Reading a nanobody interface on ribosomal protein bS20

The target is small ribosomal subunit protein bS20, a helical protein that binds 16S ribosomal RNA in the bacterial ribosome.

Target sequence: MSTKSAEKRERQNEKRRMRNRAAKSAIRTSVKKFKAAIEAGDKATAETTMQRSFKLIDTAANKGILHRNTASRTKSRLHAHFNKMNAASAQ

The site lies mainly on two helical stretches. One carries A44, E47, M50 and F54; the other carries K75, S76, H79, F82, N83 and N86. It is a mixed surface: greasy and aromatic patches from M50, F54 and F82, with charged and polar groups between them.

The binder is a nanobody, a single antibody domain that makes contact mostly through three loops, CDR1, CDR2 and CDR3. Its residues are numbered sequentially along the chain, not by an antibody scheme.

Starting binder sequence: QVQLQESGGGLVQPGGSLRLSCAASGSTSSIVLEGWYRQPPGKQREWVATITSGGSTFYADSVKGRFAISRDNAKNTVYLQMNDLKPEDTAVYYCNAYAQRRVSWGQGTQVTVSS

The two are predicted to dock like this:
């Protein structure tokens, strides 16, 4: 058993934890901008931030940072807001 | 401007399958979202499914696991595969597209599920 091996594992674990926190923070920021755009009726910003949020969420799910079911549910909630904003104007 | 034309509707028995098509023409490269809606007899139009330009898909709870939306970019066509059809799926089905901050609609295709 090597103390050097244990120290390497701990440094790698810390690096991974920091990456995961950064990814989740980027998602929260993008979703916040999206929700603000929805409340303001800003379709252009809502469209852009929704697409960015989807990309960030998919990337996080592919890296195992988010569970697949969590990623799917989150995207569905964002889409429901966007759909409601645009579908109401159809009639 | 984007123009949409649905096809593939018809009469089917409960448990059966149909595949709807929505062919898009015009400024199709600007499309952000494409979707399917349906209007059951005597009811308001309701959302069914959406596909994004990036390939993400979303479904209403009432159709999850039974319906699948897909896109063939080479043909500018979106499909709705409908399996395990039930009488409550009876409706006029409309496709739409969101492009350039505007929504375009097709004319609709009738789906009737009856024994």
């Amino acid at each position: 058993m090597s103390t050097k091996s244990a120290e390497k594992r701990e440094r790698q674990n810390e690096k991974r934890r920091m990456r995961n926190r950064a990814a989740k923070s980027a998602i929260r920021t993008s979703v916040k901008k999206f929700k603000a755009a929805i409340e303001a009726g800003d379709k252009a910003t809502a469209e852009t931030t929704m697409q960015r949020s989807f990309k960030l969420i998919d990337t996080a799910a592919n890296k195992g940072i988010l569970h697949r079911n969590t990623a799917s549910r989150t995207k569905s909630r964002l889409h429901a807001h966007f759909n409601k904003m645009n579908a109401a104007s159809a009639q | 401007q984007v123009q949409l034309q649905e096809s593939g509707g018809g009469l089917v028995q409960p448990g059966g399958s149909l595949r709807l098509s929505c062919a898009a023409s015009g400024s199709t490269s600007s499309i952000v979202l494409e979707g399917w809606y349906r209007q059951p007899p005597g009811k308001q139009r309701e959302w069914v499914a959406t596909i994004t330009s990036g390939g993400s898909t979303f479904y209403a709870d009432s159709v999850k696991g039974r319906f699948a939306i897909s896109r063939d970019n080479a043909k500018n066509t979106v499909y709705l595969q409908m399996n395990d059809l039930k009488p409550e799926d009876t409706a006029v089905y409309y496709c739409n597209a969101y492009a350039q901050r505007r929504v375009s609609w097709g004319q609709g295709t009738q789906v009737t599920v009856s024994s």

In the starting model, binder V32 and L33 (CDR1) met target E47, M50 and F82. Binder F58 (CDR2) covered F54, K75, S76 and H79, while Y98 (CDR3) lay against E47, F82 and N86. The structures and binding effects described here were all computed, not measured, and experiments could disagree with them. Each variant was compared with the template, the best design so far, and replaced it only if predicted to be better.

1. The first variant combined V32I, T57I and R101Y. In the template, binder V32 touched target E47, R101 touched A44, and T57 had no steady contact. The variant was expected to be a stronger binder and became the template. I32 now reached Q51 as well as E47, and Y101 reached E47 as well as A44; I57 still had no steady contact. The larger I32 side chain and the aromatic Y101 may both have helped, but the three changes were not separated.

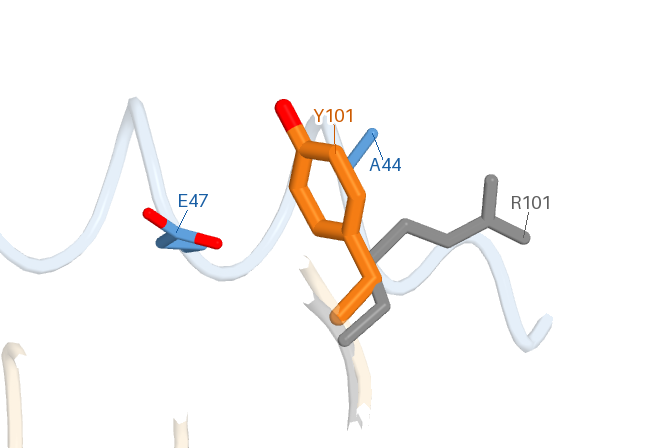
Close-up of R101Y, with the old side chain in gray, the new one in orange and target residues A44 and E47 in blue. Each close-up shows one of several predicted models, with close polar atoms joined by dashes; the text follows the consensus of the predictions, so the two can differ.

2. Next came Y98Q, Y101V and V103Q, all in CDR3. Binder Y98 had lain against target E47, F82 and N86, Y101 against A44 and E47, and V103 had only grazed N86 and S89. Together the changes were predicted to be severely damaging, and the template stayed. The model could not place this variant reliably, so no new contacts can be read. Losing two aromatic side chains is a plausible cause, though the blame cannot be divided.

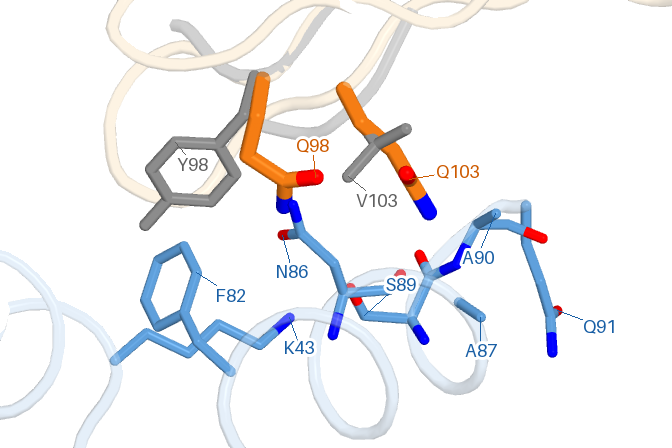
Close-up of Y98Q and V103Q, laid onto the earlier design's pose, near target residues F82, N86 and S89.

3. L33Y changed a CDR1 residue that touched target M50 and F82. It was computed to be unfavorable, so L33 remained. The binding pose was uncertain, leaving no dependable contacts for Y33. Tyrosine is bulkier than leucine and carries a polar hydroxyl, which may suit this greasy spot poorly.

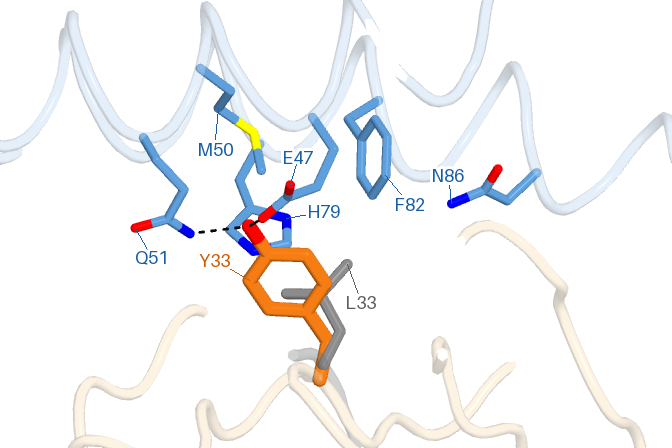
Close-up of L33Y, with target residues M50, H79 and F82 among those drawn.

4. This variant joined I32R, Y98N and Y101M. Binder I32 had touched target E47 and Q51, Y98 had touched E47, F82 and N86, and Y101 had touched A44 and E47. It was expected to be a much weaker binder and was not carried forward. Its placement was too doubtful to show what replaced those contacts. R32 could in principle have attracted the acidic E47, but any such benefit did not rescue the combination; the loss of the Y98 ring may have weighed more.

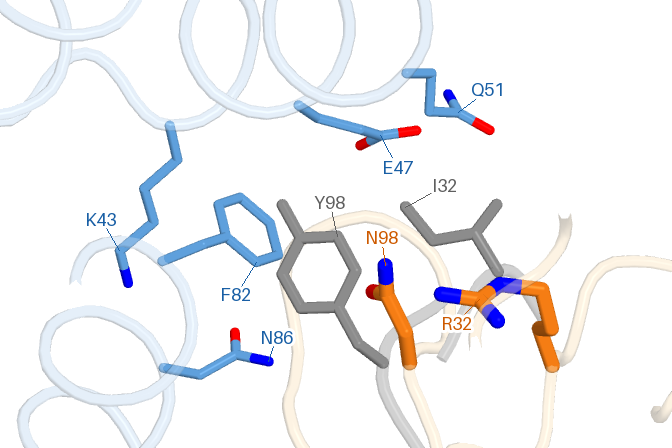
Close-up of Y98N and I32R, laid onto the earlier design's pose, near target residues E47, Q51, F82 and N86.

5. L33I returned to the CDR1 position facing target M50 and F82, exchanging one greasy side chain for another of equal size. Even so, it was predicted to be damaging, and the template kept L33. No trustworthy pose emerged. Since size and greasiness barely changed, the branched shape of isoleucine is the likelier problem.

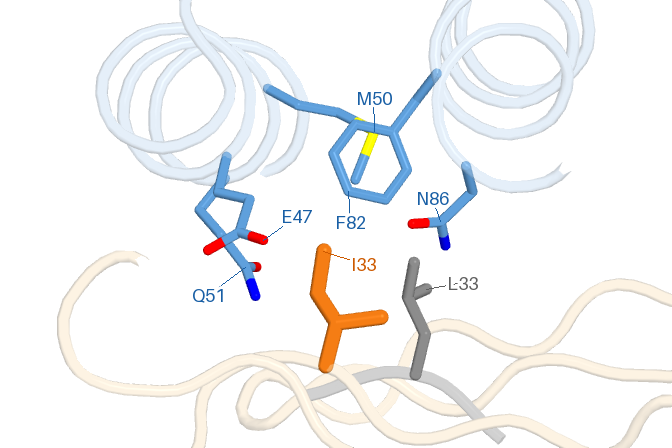
Close-up of L33I, with target residues M50 and F82 among those drawn.

6. L33M replaced the same leucine, again in contact with target M50 and F82, with a longer, unbranched side chain. It was computed to be favorable and became the template. M33 kept F82, gave up M50 and gained H79. Methionine's flexibility may let it settle between these aromatic side chains more easily.

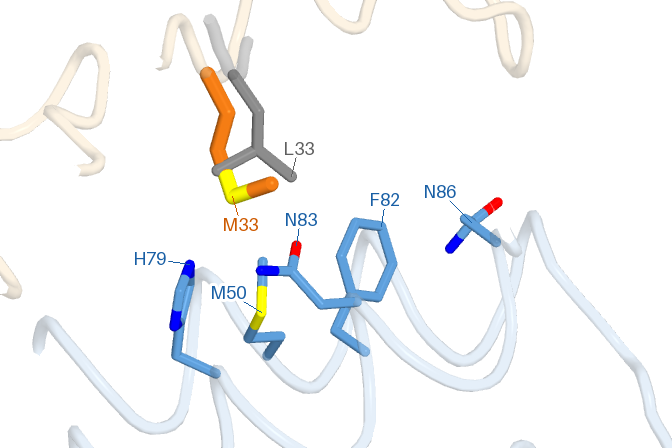
Close-up of L33M, with target residues M50, H79 and F82 among those drawn.

7. I32F, M33Y and Y101R were then made together. Binder I32 had touched target E47 and Q51, M33 had touched H79 and F82, and Y101 had touched A44 and E47. The combination was expected to be a weaker binder, so the template did not change. F32 actually spread over more of the target, reaching E47, M50, Q51 and F82, but Y33 kept only F82 and R101 only A44. The broader contact of F32 evidently did not make up for the rest, though the changes cannot be scored singly.

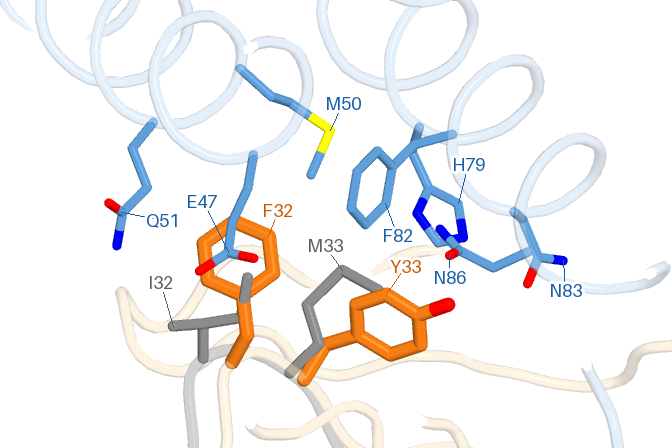
Close-up of I32F and M33Y, with target residues E47, M50, H79 and F82 among those drawn.

8. Y98L tested the central CDR3 tyrosine alone, where it touched target E47, F82 and N86. It was predicted to be highly damaging, and Y98 was retained. L98 touched only M50, and the whole binder shifted. W47 gained N83, and Y101 gained T48 and a backbone hydrogen bond to Q51, but I32 lost E47 and F58 lost F54 and K75. Leucine is greasy but lacks tyrosine's aromatic ring and hydroxyl, which this spot seems to need.

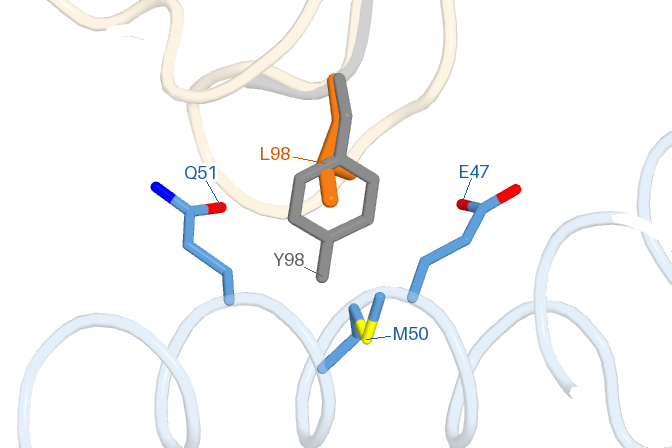
Close-up of Y98L, with the old binder laid onto the new pose and target residues E47, M50 and Q51 drawn.

9. Y98E put an acidic side chain at that same position, beside target E47, F82 and N86. The variant was computed to be strongly unfavorable and was set aside. Its pose could not be trusted, so its contacts remain unknown. Besides losing the ring, it would bring a negative charge near the negative E47, a likely source of repulsion.

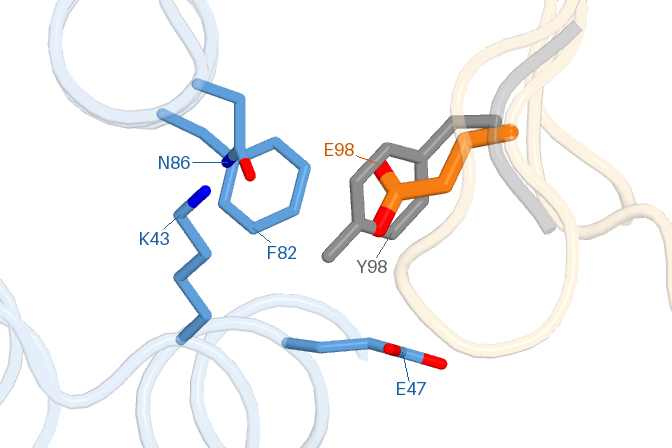
Close-up of Y98E, laid onto the earlier design's pose, with target residues K43, E47, F82 and N86 drawn.

10. M33V shortened the CDR1 side chain that touched target H79 and F82. It was expected to be a far weaker binder, leaving M33 in the template. The model gave no settled position for V33. Valine is both shorter and branched, so it probably fills this space less well.

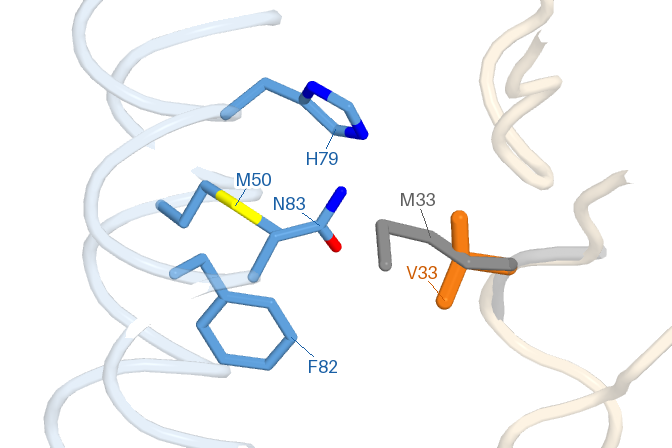
Close-up of M33V, laid onto the earlier design's pose, with target residues M50, H79, F82 and N83 drawn.

11. S56Q, Y98N and V103L came as a set. Binder S56 (CDR2) had made a hydrogen bond to target K75, Y98 had touched E47, F82 and N86, and V103 had just brushed N86. The set was predicted to be severely damaging and was dropped. With the pose unresolved, the new contacts are unknown. Loss of the aromatic Y98 is a reasonable suspect, but S56Q and V103L may have contributed.

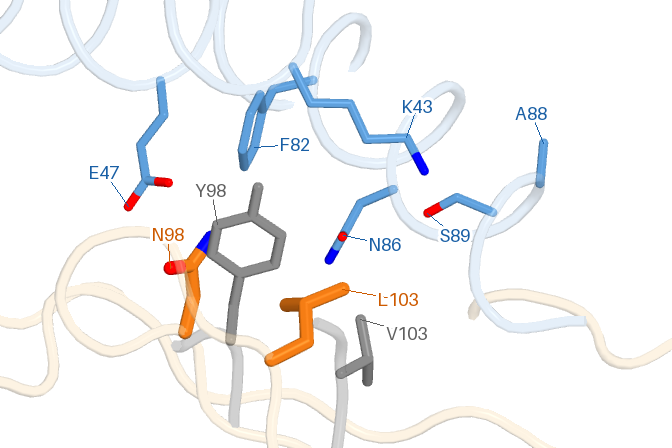
Close-up of Y98N and V103L, with target residues E47, F82 and N86 among those drawn.

12. S56M changed only the serine that was hydrogen-bonded to target K75. The result was computed to be strongly unfavorable, and S56 stayed. Again, the prediction gave no dependable placement. Methionine's side chain is much bulkier and cannot replace serine's hydroxyl in that bond, so both size and lost polarity may matter.

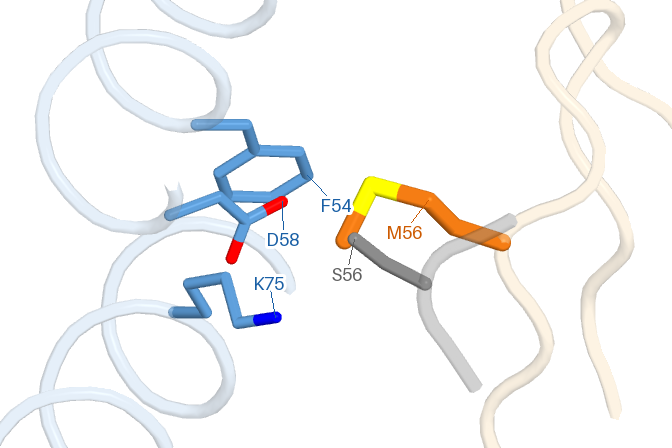
Close-up of S56M, with target residues F54, D58 and K75 drawn.

13. S53F enlarged a CDR2 residue with no steady target contact. It was expected to be a weaker binder and was not adopted. F53 made no steady contact either, while elsewhere M33 lost target H79 and W105 lost A90. The bulky ring may have disturbed the fit indirectly, but the contacts do not show how.

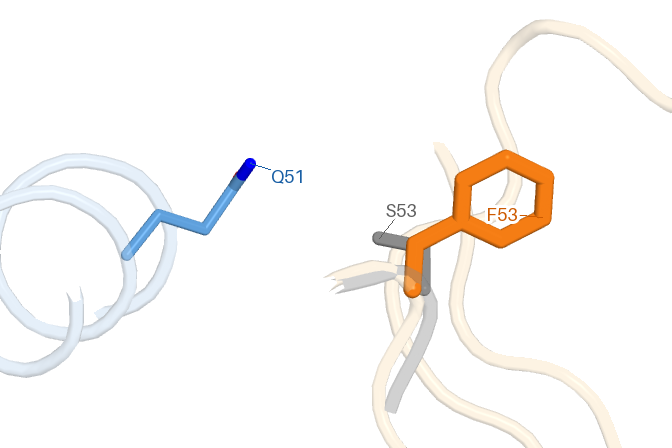
Close-up of S53F, with target residue Q51 drawn.

14. F58L trimmed a large CDR2 side chain that touched target F54, K75, S76 and H79. It was predicted to be highly advantageous and became the template. L58 kept F54, K75 and H79 and lost only S76. Nearby, T52 and S56 gained contact with F54, and S53 gained a hydrogen bond to Q51; I32 lost Q51 and W105 lost A90. A smaller greasy residue may let the rest of CDR2 sit better against the target.

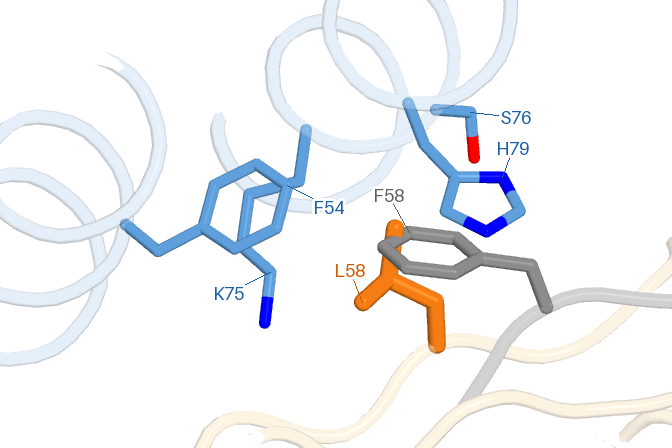
Close-up of F58L, with target residues F54, K75, S76 and H79 drawn.

15. I32N, I57E and Y98N were combined on this template. Binder I32 touched target E47, the backbone of I57 made a hydrogen bond to K75, and Y98 touched E47, F82 and N86, with a hydrogen bond to N86. The trio was computed to be strongly unfavorable, so none of it was kept. No reliable pose was available. Two side chains resting on the target had become small and polar, a likely weakness, but the effect of I57E cannot be isolated.

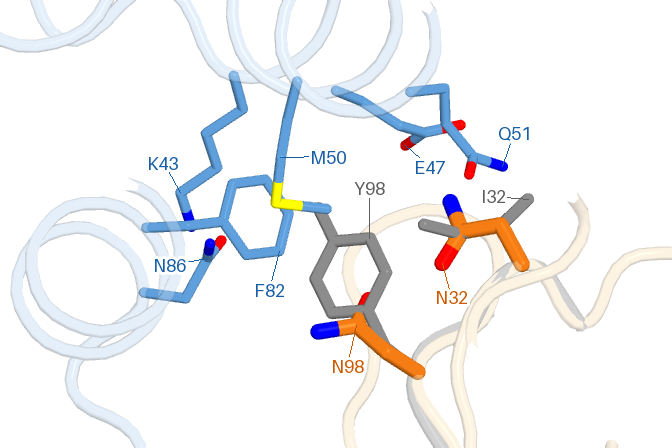
Close-up of Y98N and I32N, laid onto the earlier design's pose, near target residues E47, F82 and N86.

16. Y101R changed a CDR3 residue that now touched target K43 and A44. The variant was predicted to be tolerated, with binding about the same, and the template kept Y101. R101 touched the same two residues. Arginine's long side chain can evidently cover this edge too, though its positive charge beside K43 offers no obvious gain.

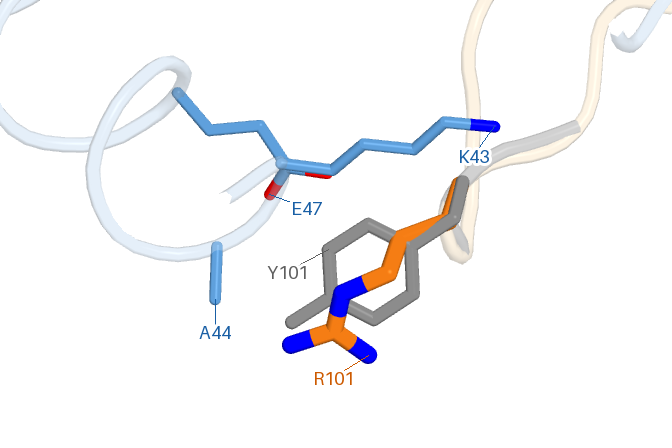
Close-up of Y101R, with target residues K43, A44 and E47 drawn.

17. G54N, L58G and Y101K followed. Binder G54 had barely met target Q51, L58 had covered F54, K75 and H79, and Y101 had touched K43 and A44. This variant was expected to be a much weaker binder and was rejected. N54 had no steady contact, and G58 only grazed S76 and H79. K101 kept K43 and A44 and added a backbone hydrogen bond to K43. M33 gained M50, W47 gained A80 and T50 gained a hydrogen bond to N83, but T50 lost its packing on H79 and S56 lost its hydrogen bonds to D58 and K75. Removing the greasy side chain at 58 is a likely contributor, not a proven one.

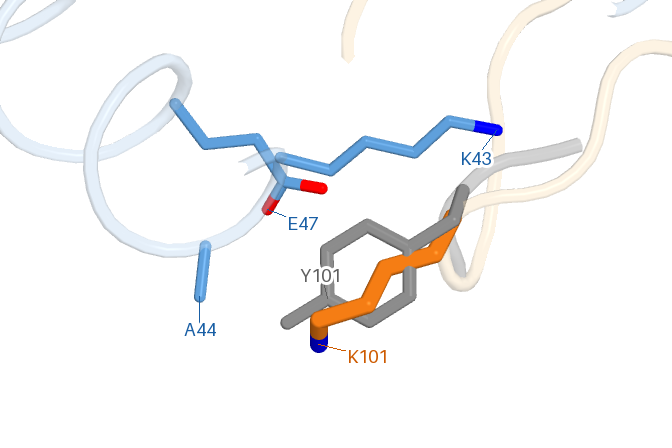
Close-up of Y101K, with target residues K43, A44 and E47 drawn.

18. L58N tested that position alone, where leucine touched target F54, K75 and H79. It was predicted to be severely damaging, and L58 was kept. The contacts of N58 could not be resolved. Asparagine is close to leucine in size but polar, which suggests that greasiness matters here.

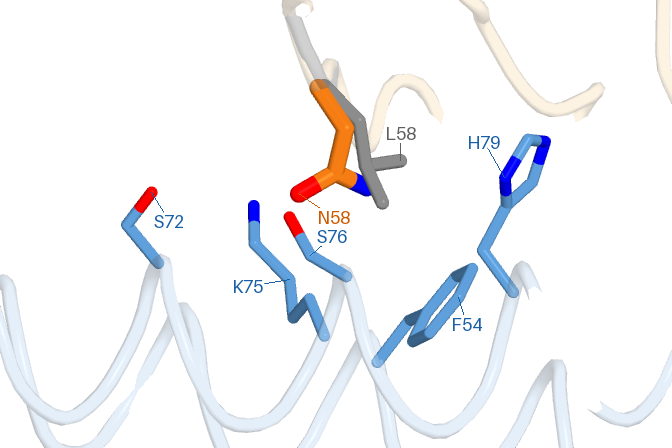
Close-up of L58N, laid onto the earlier design's pose, with target residues F54, K75 and H79 among those drawn.

19. I32E placed an acid where binder I32 rested on target E47. It was computed to be strongly unfavorable, and I32 remained. The pose was again unreliable. Repulsion between two negative charges, together with the loss of a greasy side chain, is the simplest explanation.

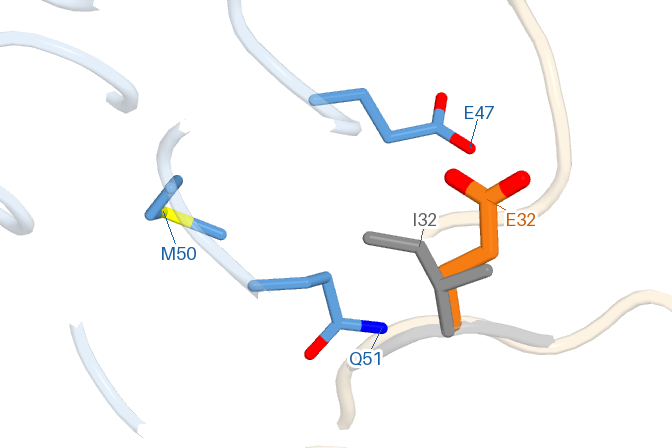
Close-up of I32E, laid onto the earlier design's pose, with target residues E47, M50 and Q51 drawn.

The best design overall was therefore the template set by F58L. It carries V32I, L33M, T57I, F58L and R101Y, and is expected to be a far stronger binder than the starting design.

Final binder sequence: QVQLQESGGGLVQPGGSLRLSCAASGSTSSIIMEGWYRQPPGKQREWVATITSGGSILYADSVKGRFAISRDNAKNTVYLQMNDLKPEDTAVYYCNAYAQYRVSWGQGTQVTVSS

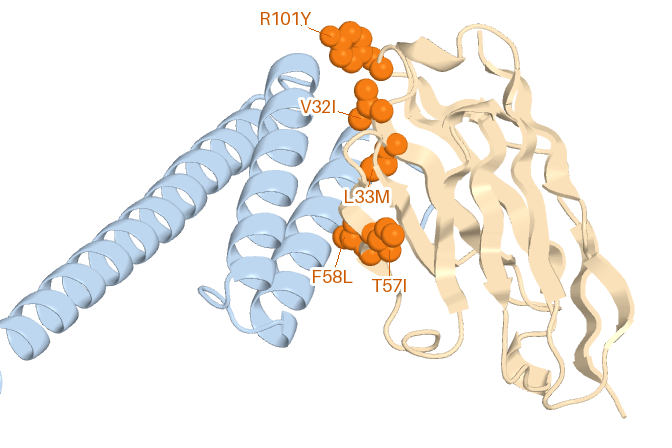
The whole final complex, with the target in pale blue, the binder in pale orange and the side chains that differ from the start as orange spheres.

What this target wants from a binder, as far as the predictions show, is a few well-fitted side chains. At binder position 98, they favor tyrosine against target E47, F82 and N86. Leucine and glutamate each failed there alone, while asparagine and glutamine failed only in company. At 33, facing F82 and H79, they favor flexible methionine over leucine, and disfavor valine and isoleucine; tyrosine also did worse than leucine.

At 58, the predictions favor a mid-sized greasy residue against F54, K75 and H79: leucine beat phenylalanine, and asparagine failed. At 56, they favor small, polar serine, which bonds to K75 and D58, over bulky methionine. At 32, isoleucine suits the spot beside E47, and an acid should be avoided. Position 101 is more forgiving, since tyrosine and arginine came out about equal on the later template.

At 53, a bulky aromatic is best avoided. The separate effects of changes at 54, 57 and 103 remain unknown. Finally, more contacts did not always mean better predicted binding: F58L touched fewer target residues at its own position, yet brought a large predicted gain.